The target was a protein-tyrosine-phosphatase from Eubacteriales.

Target sequence: MIKILFVCHGNICRSPMAEFMLKDMVEKRYIAHEFYIESAATSRDEVWEGGGSPVHPGTRKRLAKEGISVDGKFARQMTKSDYDRFDYILAMEDYNLRNIMRIIGSDPDGKVKKLLDFSSNPRDIADPWYTGNFDVTYDDILEGLEAFLEHLKNL

Starting minibinder: MKRKRKLDEIERFELLRALGKVLDVSLARALYKTESDEAWQAMYDALERYKDGEIDKETLVEEIEEAAF

A model of the two together, with the target as the first chain:
Amino acid sequence: MIKILFVCHGNICRSPMAEFMLKDMVEKRYIAHEFYIESAATSRDEVWEGGGSPVHPGTRKRLAKEGISVDGKFARQMTKSDYDRFDYILAMEDYNLRNIMRIIGSDPDGKVKKLLDFSSNPRDIADPWYTGNFDVTYDDILEGLEAFLEHLKNL
Amino acid sequence: MKRKRKLDEIERFELLRALGKVLDVSLARALYKTESDEAWQAMYDALERYKDGEIDKETLVEEIEEAAF
């Protein structure tokens, strides 16, 4: 079983999008049983003790076009123990990487990467909270997820 | 008597975020499925009255529960 954690700042836009897109991709390929997939935030902006924010309506609407529901997902804080729980910790941008390091201290096993580092054009995935463009974010995430799955097939 | 207005999707999201913080819970799933504009407005008004000190948290919970039915 391959255990994957997607991480962004708030866990309401990008990392939930990546989480539910990958869940859908592995389900459609009949390999869902091989994967354990979550997402989390580097910040407490969207998290409180008893719960967290729902997924942002921009992400929810974009995924609904693909028939993908995000019902049941709420923002949660990444913790230091997540390092041991997951095989891959996949960030959206360089800023996420810095905040992940503050949480886990070090990455001795080399688990932490940006999602698009798997692609032929490594780069940040823009935060649609600021750009307003959930379609571009979706396309960038899809590019990264397809490259990531190809990487796993070649292991 | 104030005129009721329809909350758009962003306003509903912000309302659920704010209520979740105040009530220390995750509220989104059942509330996303309500189609009643009046229920959304009642929850918005209840939160505003709570923030203004007009009602306490217990009353806020009661009003949210009534609106969510």

All structures and binding outcomes described here were computed, and none came from an assay.

The first variant carried A28L, at a binder loop position that lay against target P54 and F74. It underperformed the starting design in silico and could not be placed reliably on the target. Leucine may have been too large for the space beside those two rings.

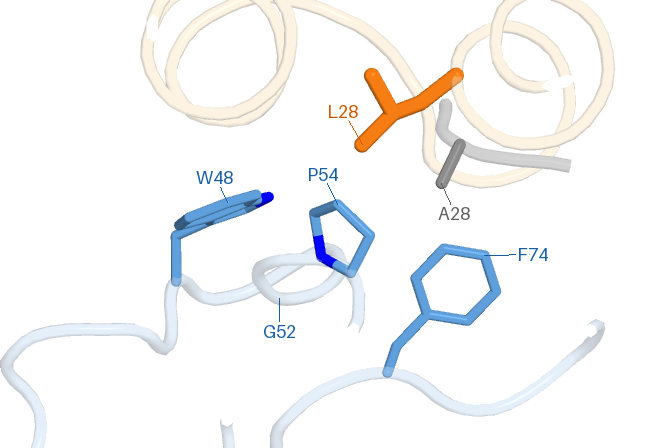
A28L laid onto the earlier pose near target W48, G52, P54 and F74, with the old side chain gray, the new one orange and target residues blue. The close-ups each come from a single predicted structure, whose polar contacts are dashed; the description keeps to bonds found in a majority of the models.

F13W changed a residue in the binder's first helix that rested on target P54, H56 and P57. The mutation was predicted to be advantageous, and this variant became the template. Tryptophan kept those contacts, reached target I12 and W129, and hydrogen-bonded to the backbone of P54 and V55. Its larger ring and NH donor probably suited the site, even though binder E9 lost target K61.

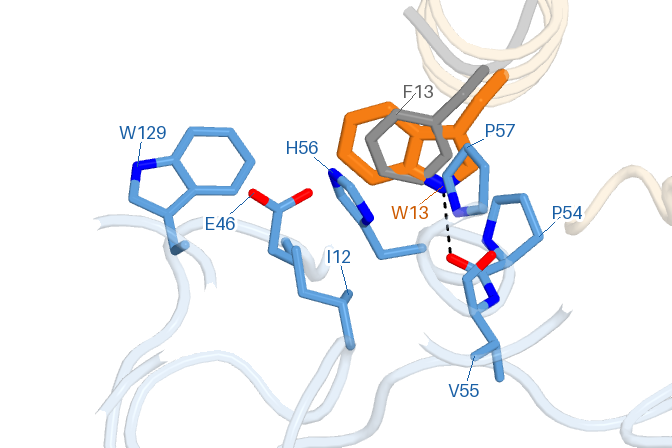
F13W with target I12, E46, P54, V55, H56, P57 and W129.

W13Y replaced that tryptophan, and was paired with S26E, at a loop serine that touched target F74 and hydrogen-bonded to the G52 backbone. The variant badly underperformed the template in silico. No dependable pose emerged, and either a smaller ring at 13 or a longer, charged residue at 26 could have been responsible.

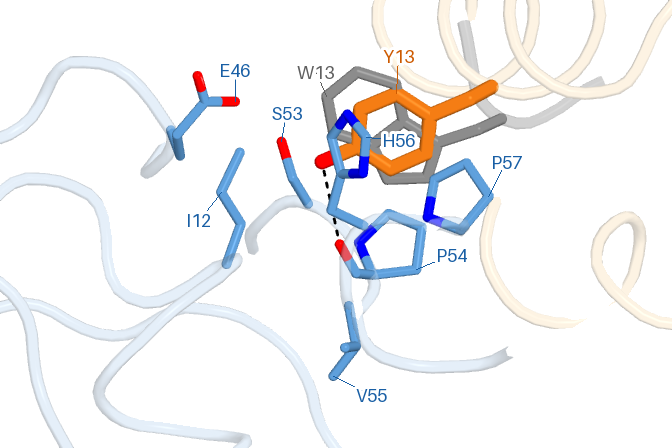
W13Y with target I12, E46 and S53 through P57.

E9N and I10V came together in the first helix, where E9 formed a salt bridge with target R60 and I10 leaned on target P57. The pair was predicted to be damaging. Both shorter residues only grazed P57, and binder D24 and V25 lost their hydrogen bonds to the target. Reduced reach or the missing charge may have mattered, but the mutations were not separated.

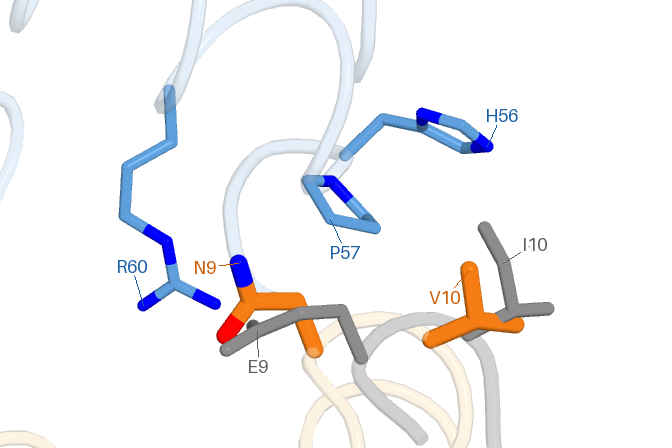
E9N and I10V with target H56, P57 and R60.

Y32L altered a binder loop tyrosine that only brushed target D71 in the template. This variant underperformed in silico. Leucine settled against target F74, while binder D24 and V25 lost their hydrogen bonds to G50 and W48, suggesting that the aromatic ring had helped position the loop.

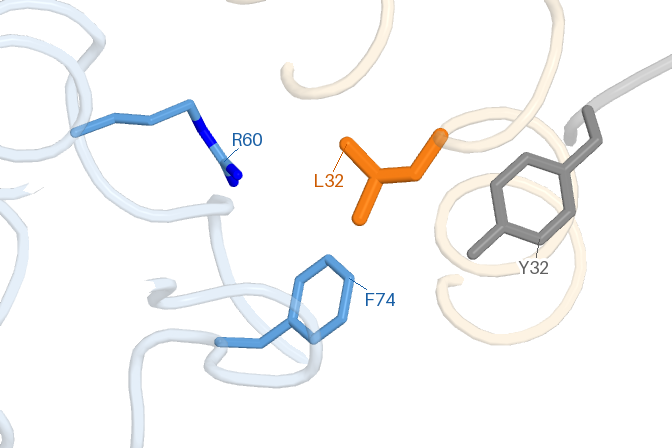
Y32L near target R60 and F74, with the old binder laid onto the new pose.

V25I added a carbon to a binder loop residue whose backbone hydrogen-bonded to target W48. It was predicted to be damaging. Isoleucine made only glancing contact with target W48, E49 and G50, and neighboring binder S26 lost both G52 and F74. Even this small increase in bulk seemed to displace the loop.

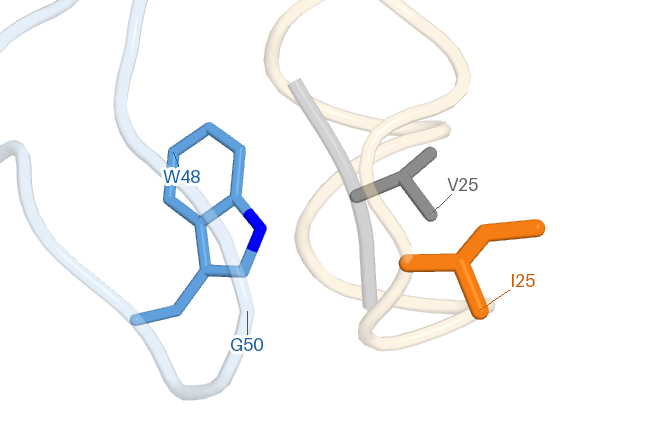
V25I with target W48 and G50.

R17S and R29E together replaced two binder arginines. R17, in the first helix, formed a salt bridge with target E46 and a hydrogen bond with S53, while loop residue R29 lay against the similarly charged target R60. The variant outperformed the template in silico and took its place. S17 kept the S53 bond, and E29 hydrogen-bonded to the target G72 backbone, although it sat beside the acidic D71. Binder W13 gained target E46, and E9 recovered its K61 salt bridge. Extra room for W13 or relief from repulsion by R60 could explain the gain, but neither mutation was tried alone.

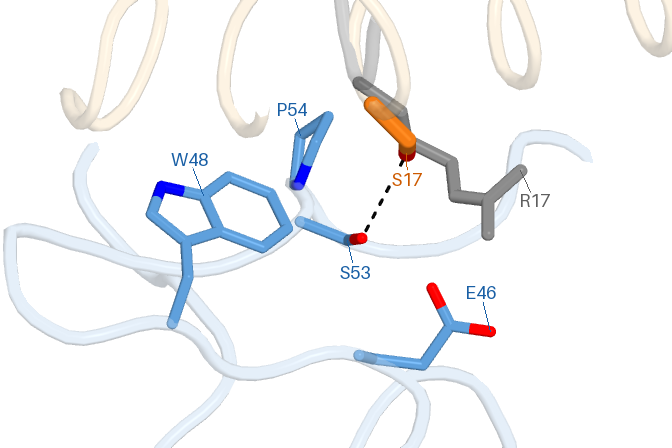
R17S with target E46, W48, S53 and P54.

L27S put a small polar residue in place of a binder loop leucine that scarcely reached target F74. The mutation was predicted to be strongly damaging. Serine did touch F74, while binder D24 and E29 eased away from target E49 and D71. These shifts hardly explained so large an effect; leucine may have supported the binder's own fold.

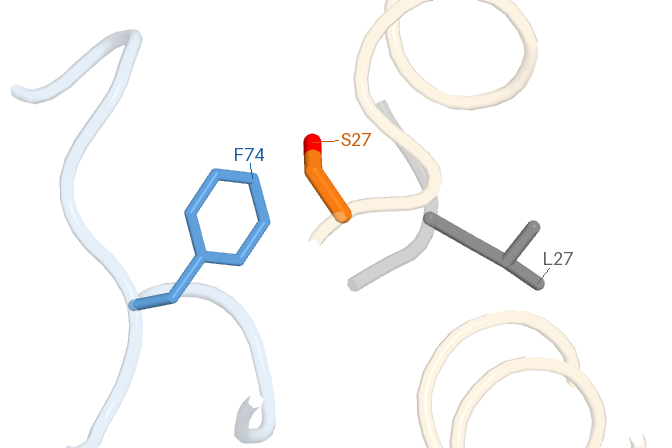
L27S with target F74.

V25E introduced a charge at the valine whose backbone bonded to target W48. In silico, it underperformed by a wide margin. Glutamate instead contacted target G51 and F74 and hydrogen-bonded to the G52 backbone, while binder G20 lost its bond to W48 and W13 lost P54. As with isoleucine, a larger residue appeared to disturb the surrounding fit.

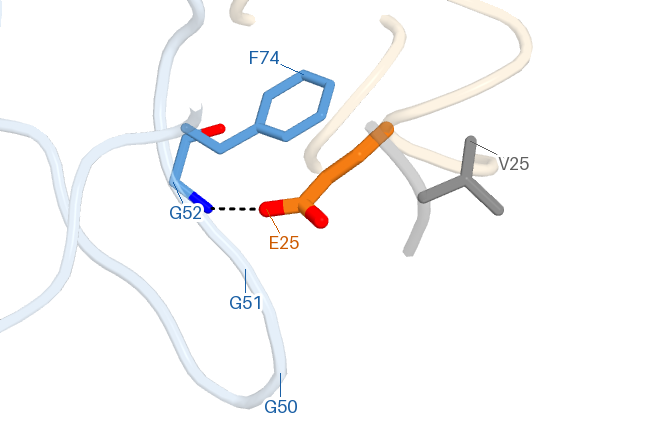
V25E near target G50, G51, G52 and F74, with the old binder laid onto the new pose.

D24N neutralized a binder loop aspartate that hydrogen-bonded to the target G50 backbone and lay against the likewise negative E49. It was predicted to be tolerated, with no clear gain, so the template kept D24. Asparagine preserved the G50 bond without the E49 contact, suggesting that the charge mattered little.

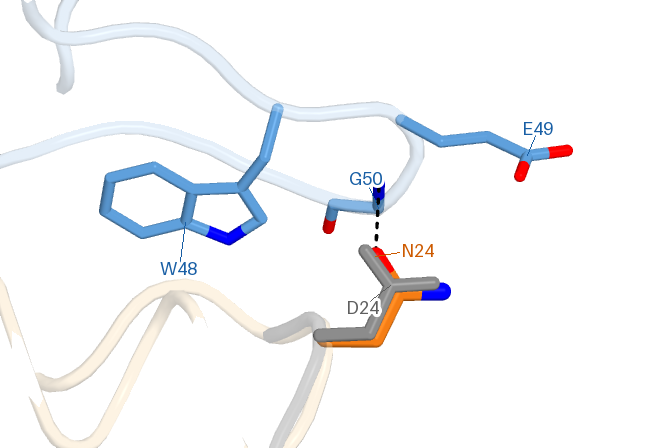
D24N with target W48, E49 and G50.

D24A removed the polar group from the same aspartate, the partner of target G50 and E49. This variant greatly underperformed in silico. Alanine merely skimmed target W48, E49 and G50, and the hydrogen bond was gone. Set beside D24N, this pointed to the G50 bond as the main contribution of position 24.

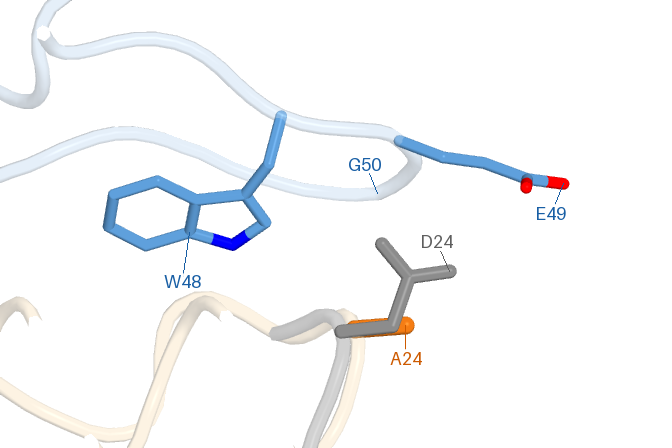
D24A with target W48, E49 and G50.

E29D shortened the binder glutamate that touched target D71 and bonded to the G72 backbone. The variant performed about as well as the template in silico and was not carried forward. Aspartate made the same contacts, so side-chain length seemed unimportant here.

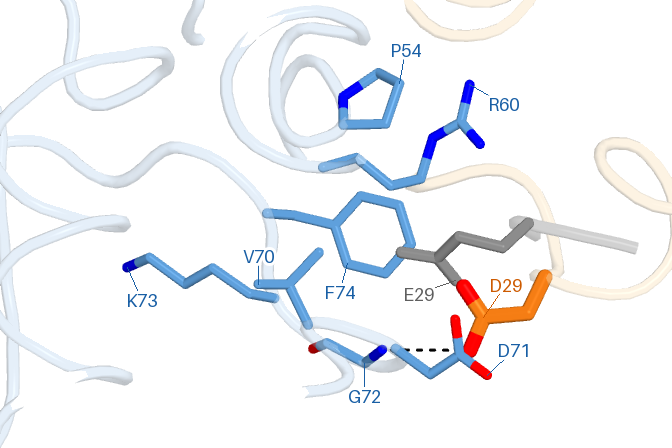
E29D with target P54, R60 and V70 through F74.

E29Q kept the length of that glutamate, beside target D71 and G72, but removed its charge. It was predicted to be severely damaging, and the complex had no well-defined pose. Since both acids worked, negative charge appeared to matter, perhaps because of target R60 or K73 nearby. The direct contacts did not explain this, as repulsion from D71 should have eased.

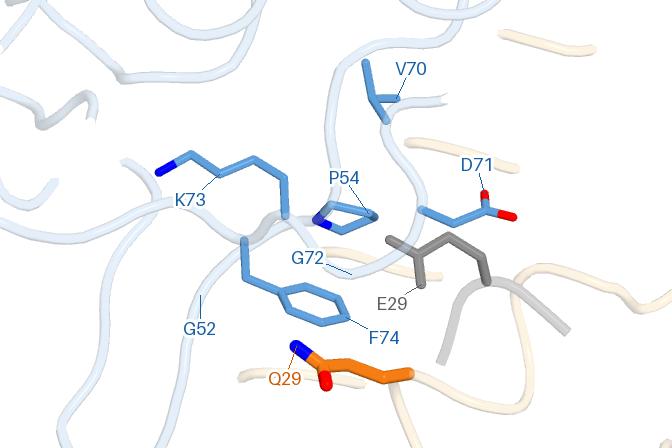
E29Q laid onto the earlier pose near target G52, P54 and V70 through F74.

S17M and S26W enlarged two binder serines, one bonded to target S53 and the other to the G52 backbone beside F74. The combination underperformed heavily in silico and gave no trustworthy pose. Both mutations traded a hydroxyl for hydrophobic bulk, and either could have disrupted the interface.

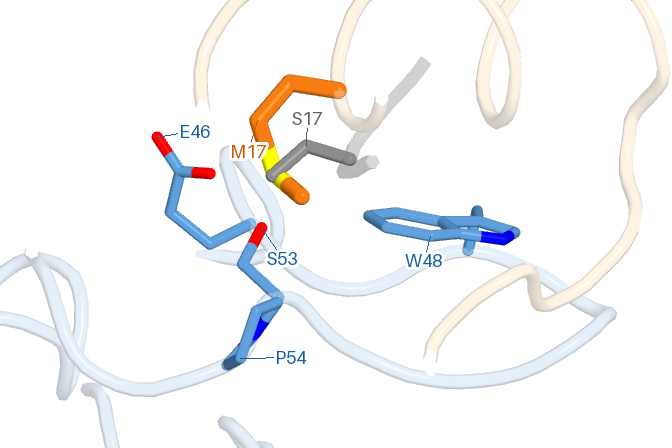
S17M with target E46, W48, S53 and P54.

Y32F removed the hydroxyl from the binder tyrosine, which by then rested on target R60. The mutation was predicted to be advantageous and entered the template. Phenylalanine made no lasting target contact; binder A28 regained target F74, and E29 left D71 and G72. Given the leucine result, the ring may have helped shape the binder while the hydroxyl was dispensable, though the contacts left the reason uncertain.

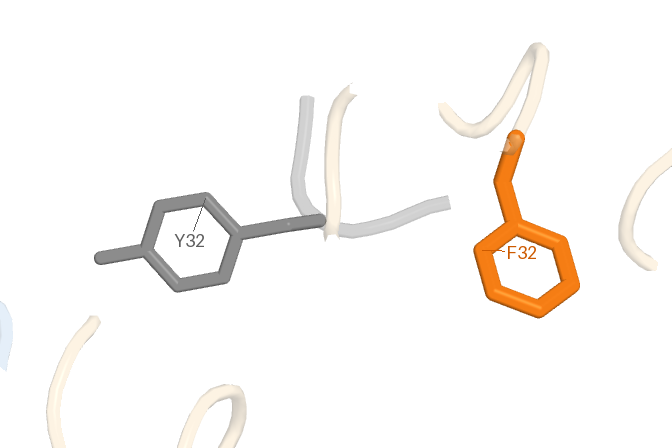
Y32F, with the old binder laid onto the new pose and no target residue near enough to be drawn.

G20D added a side chain to the glycine in the binder's first helix, whose backbone hydrogen-bonded to target W48. The variant fell far short of the template in silico, with no reliable pose. The close approach to W48 probably left little room for a side chain, especially a charged one.

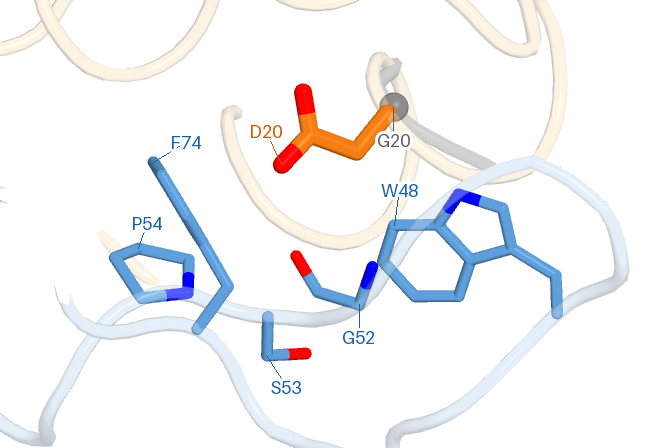
G20D laid onto the earlier pose near target W48, G52, S53, P54 and F74.

E9F was combined with L27Q. Binder E9 lay against target P57 and formed a salt bridge with K61, while L27 lightly touched target P54 and F74. Together they were predicted to be highly damaging, and no convincing pose was found. Loss of the salt bridge or another polar residue at 27 could each have accounted for this.

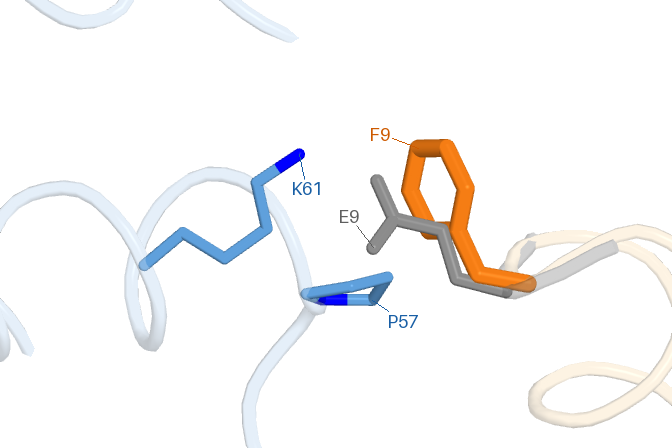
E9F laid onto the earlier pose near target P57 and K61.

S26E returned on its own, replacing the binder serine that bonded to the target G52 backbone and touched F74. It underperformed in silico. Glutamate contacted target G51 and F74 but lacked the G52 bond, and binder A28 lost F74. The restored contacts of binder E29 with target D71 and G72 did not compensate. A short hydroxyl probably fitted this glycine-rich target loop better.

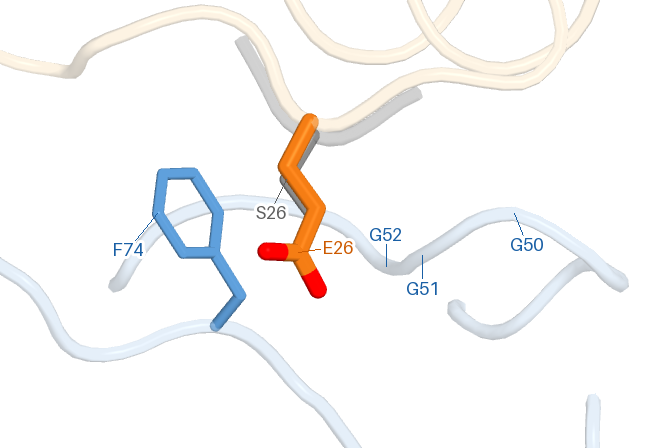
S26E with target G50, G51, G52 and F74.

G20I and S26L placed branched hydrophobic residues at the binder positions bonded to target W48 and G52. The pair was predicted to be very damaging and yielded no credible pose. Crowding at either site would agree with the earlier variants, but the effects could not be separated.

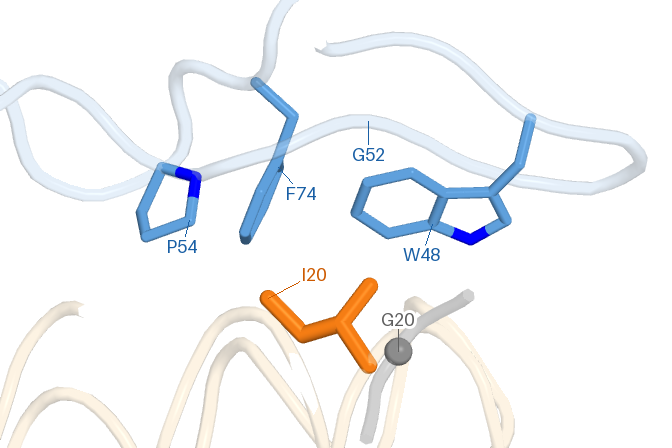
G20I with target W48, G52, P54 and F74.

The best design carried F13W, R17S, R29E and Y32F. It far outperformed the starting design in silico, and its interface was predicted with confidence.

Final sequence: MKRKRKLDEIERWELLSALGKVLDVSLAEALFKTESDEAWQAMYDALERYKDGEIDKETLVEEIEEAAF

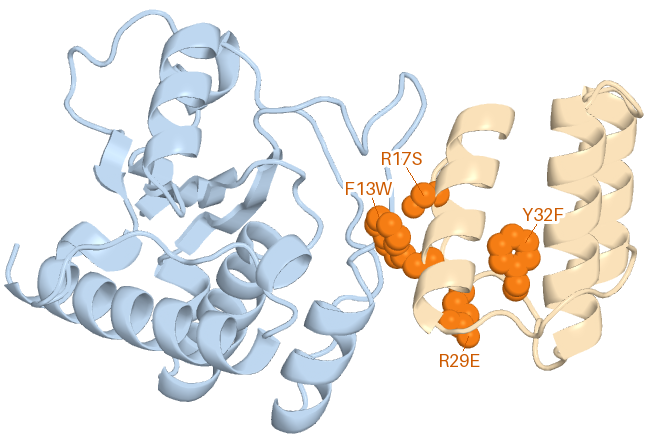
The final complex, with the target pale blue, the binder pale orange and the side chains that differ from the start shown as orange spheres.

Overall, the predictions favored a large aromatic anchor alongside a close fit to the target's W48–G52 loop. Tryptophan at binder position 13 supplied the anchor, covering target I12, E46, S53, P54, H56, P57 and W129 and bonding to the P54 backbone. Along the loop, the preferred binder residues were compact: G20 and V25 for backbone bonds to W48, aspartate or asparagine at 24 for G50, S26 for G52, and A28 against F74. Binder K21 also lay on W48 but was never varied. E9 paired with target K61 and S17 with S53, although neither position was changed alone.

Away from the main contacts, the predictions favored leucine at 27, an acid at 29 and phenylalanine at 32, possibly for indirect reasons. They argued against larger side chains at 20, 25, 26 and 28, against losing the hydrogen-bonding group at 24, and against assuming that a residue with little target contact was free to change.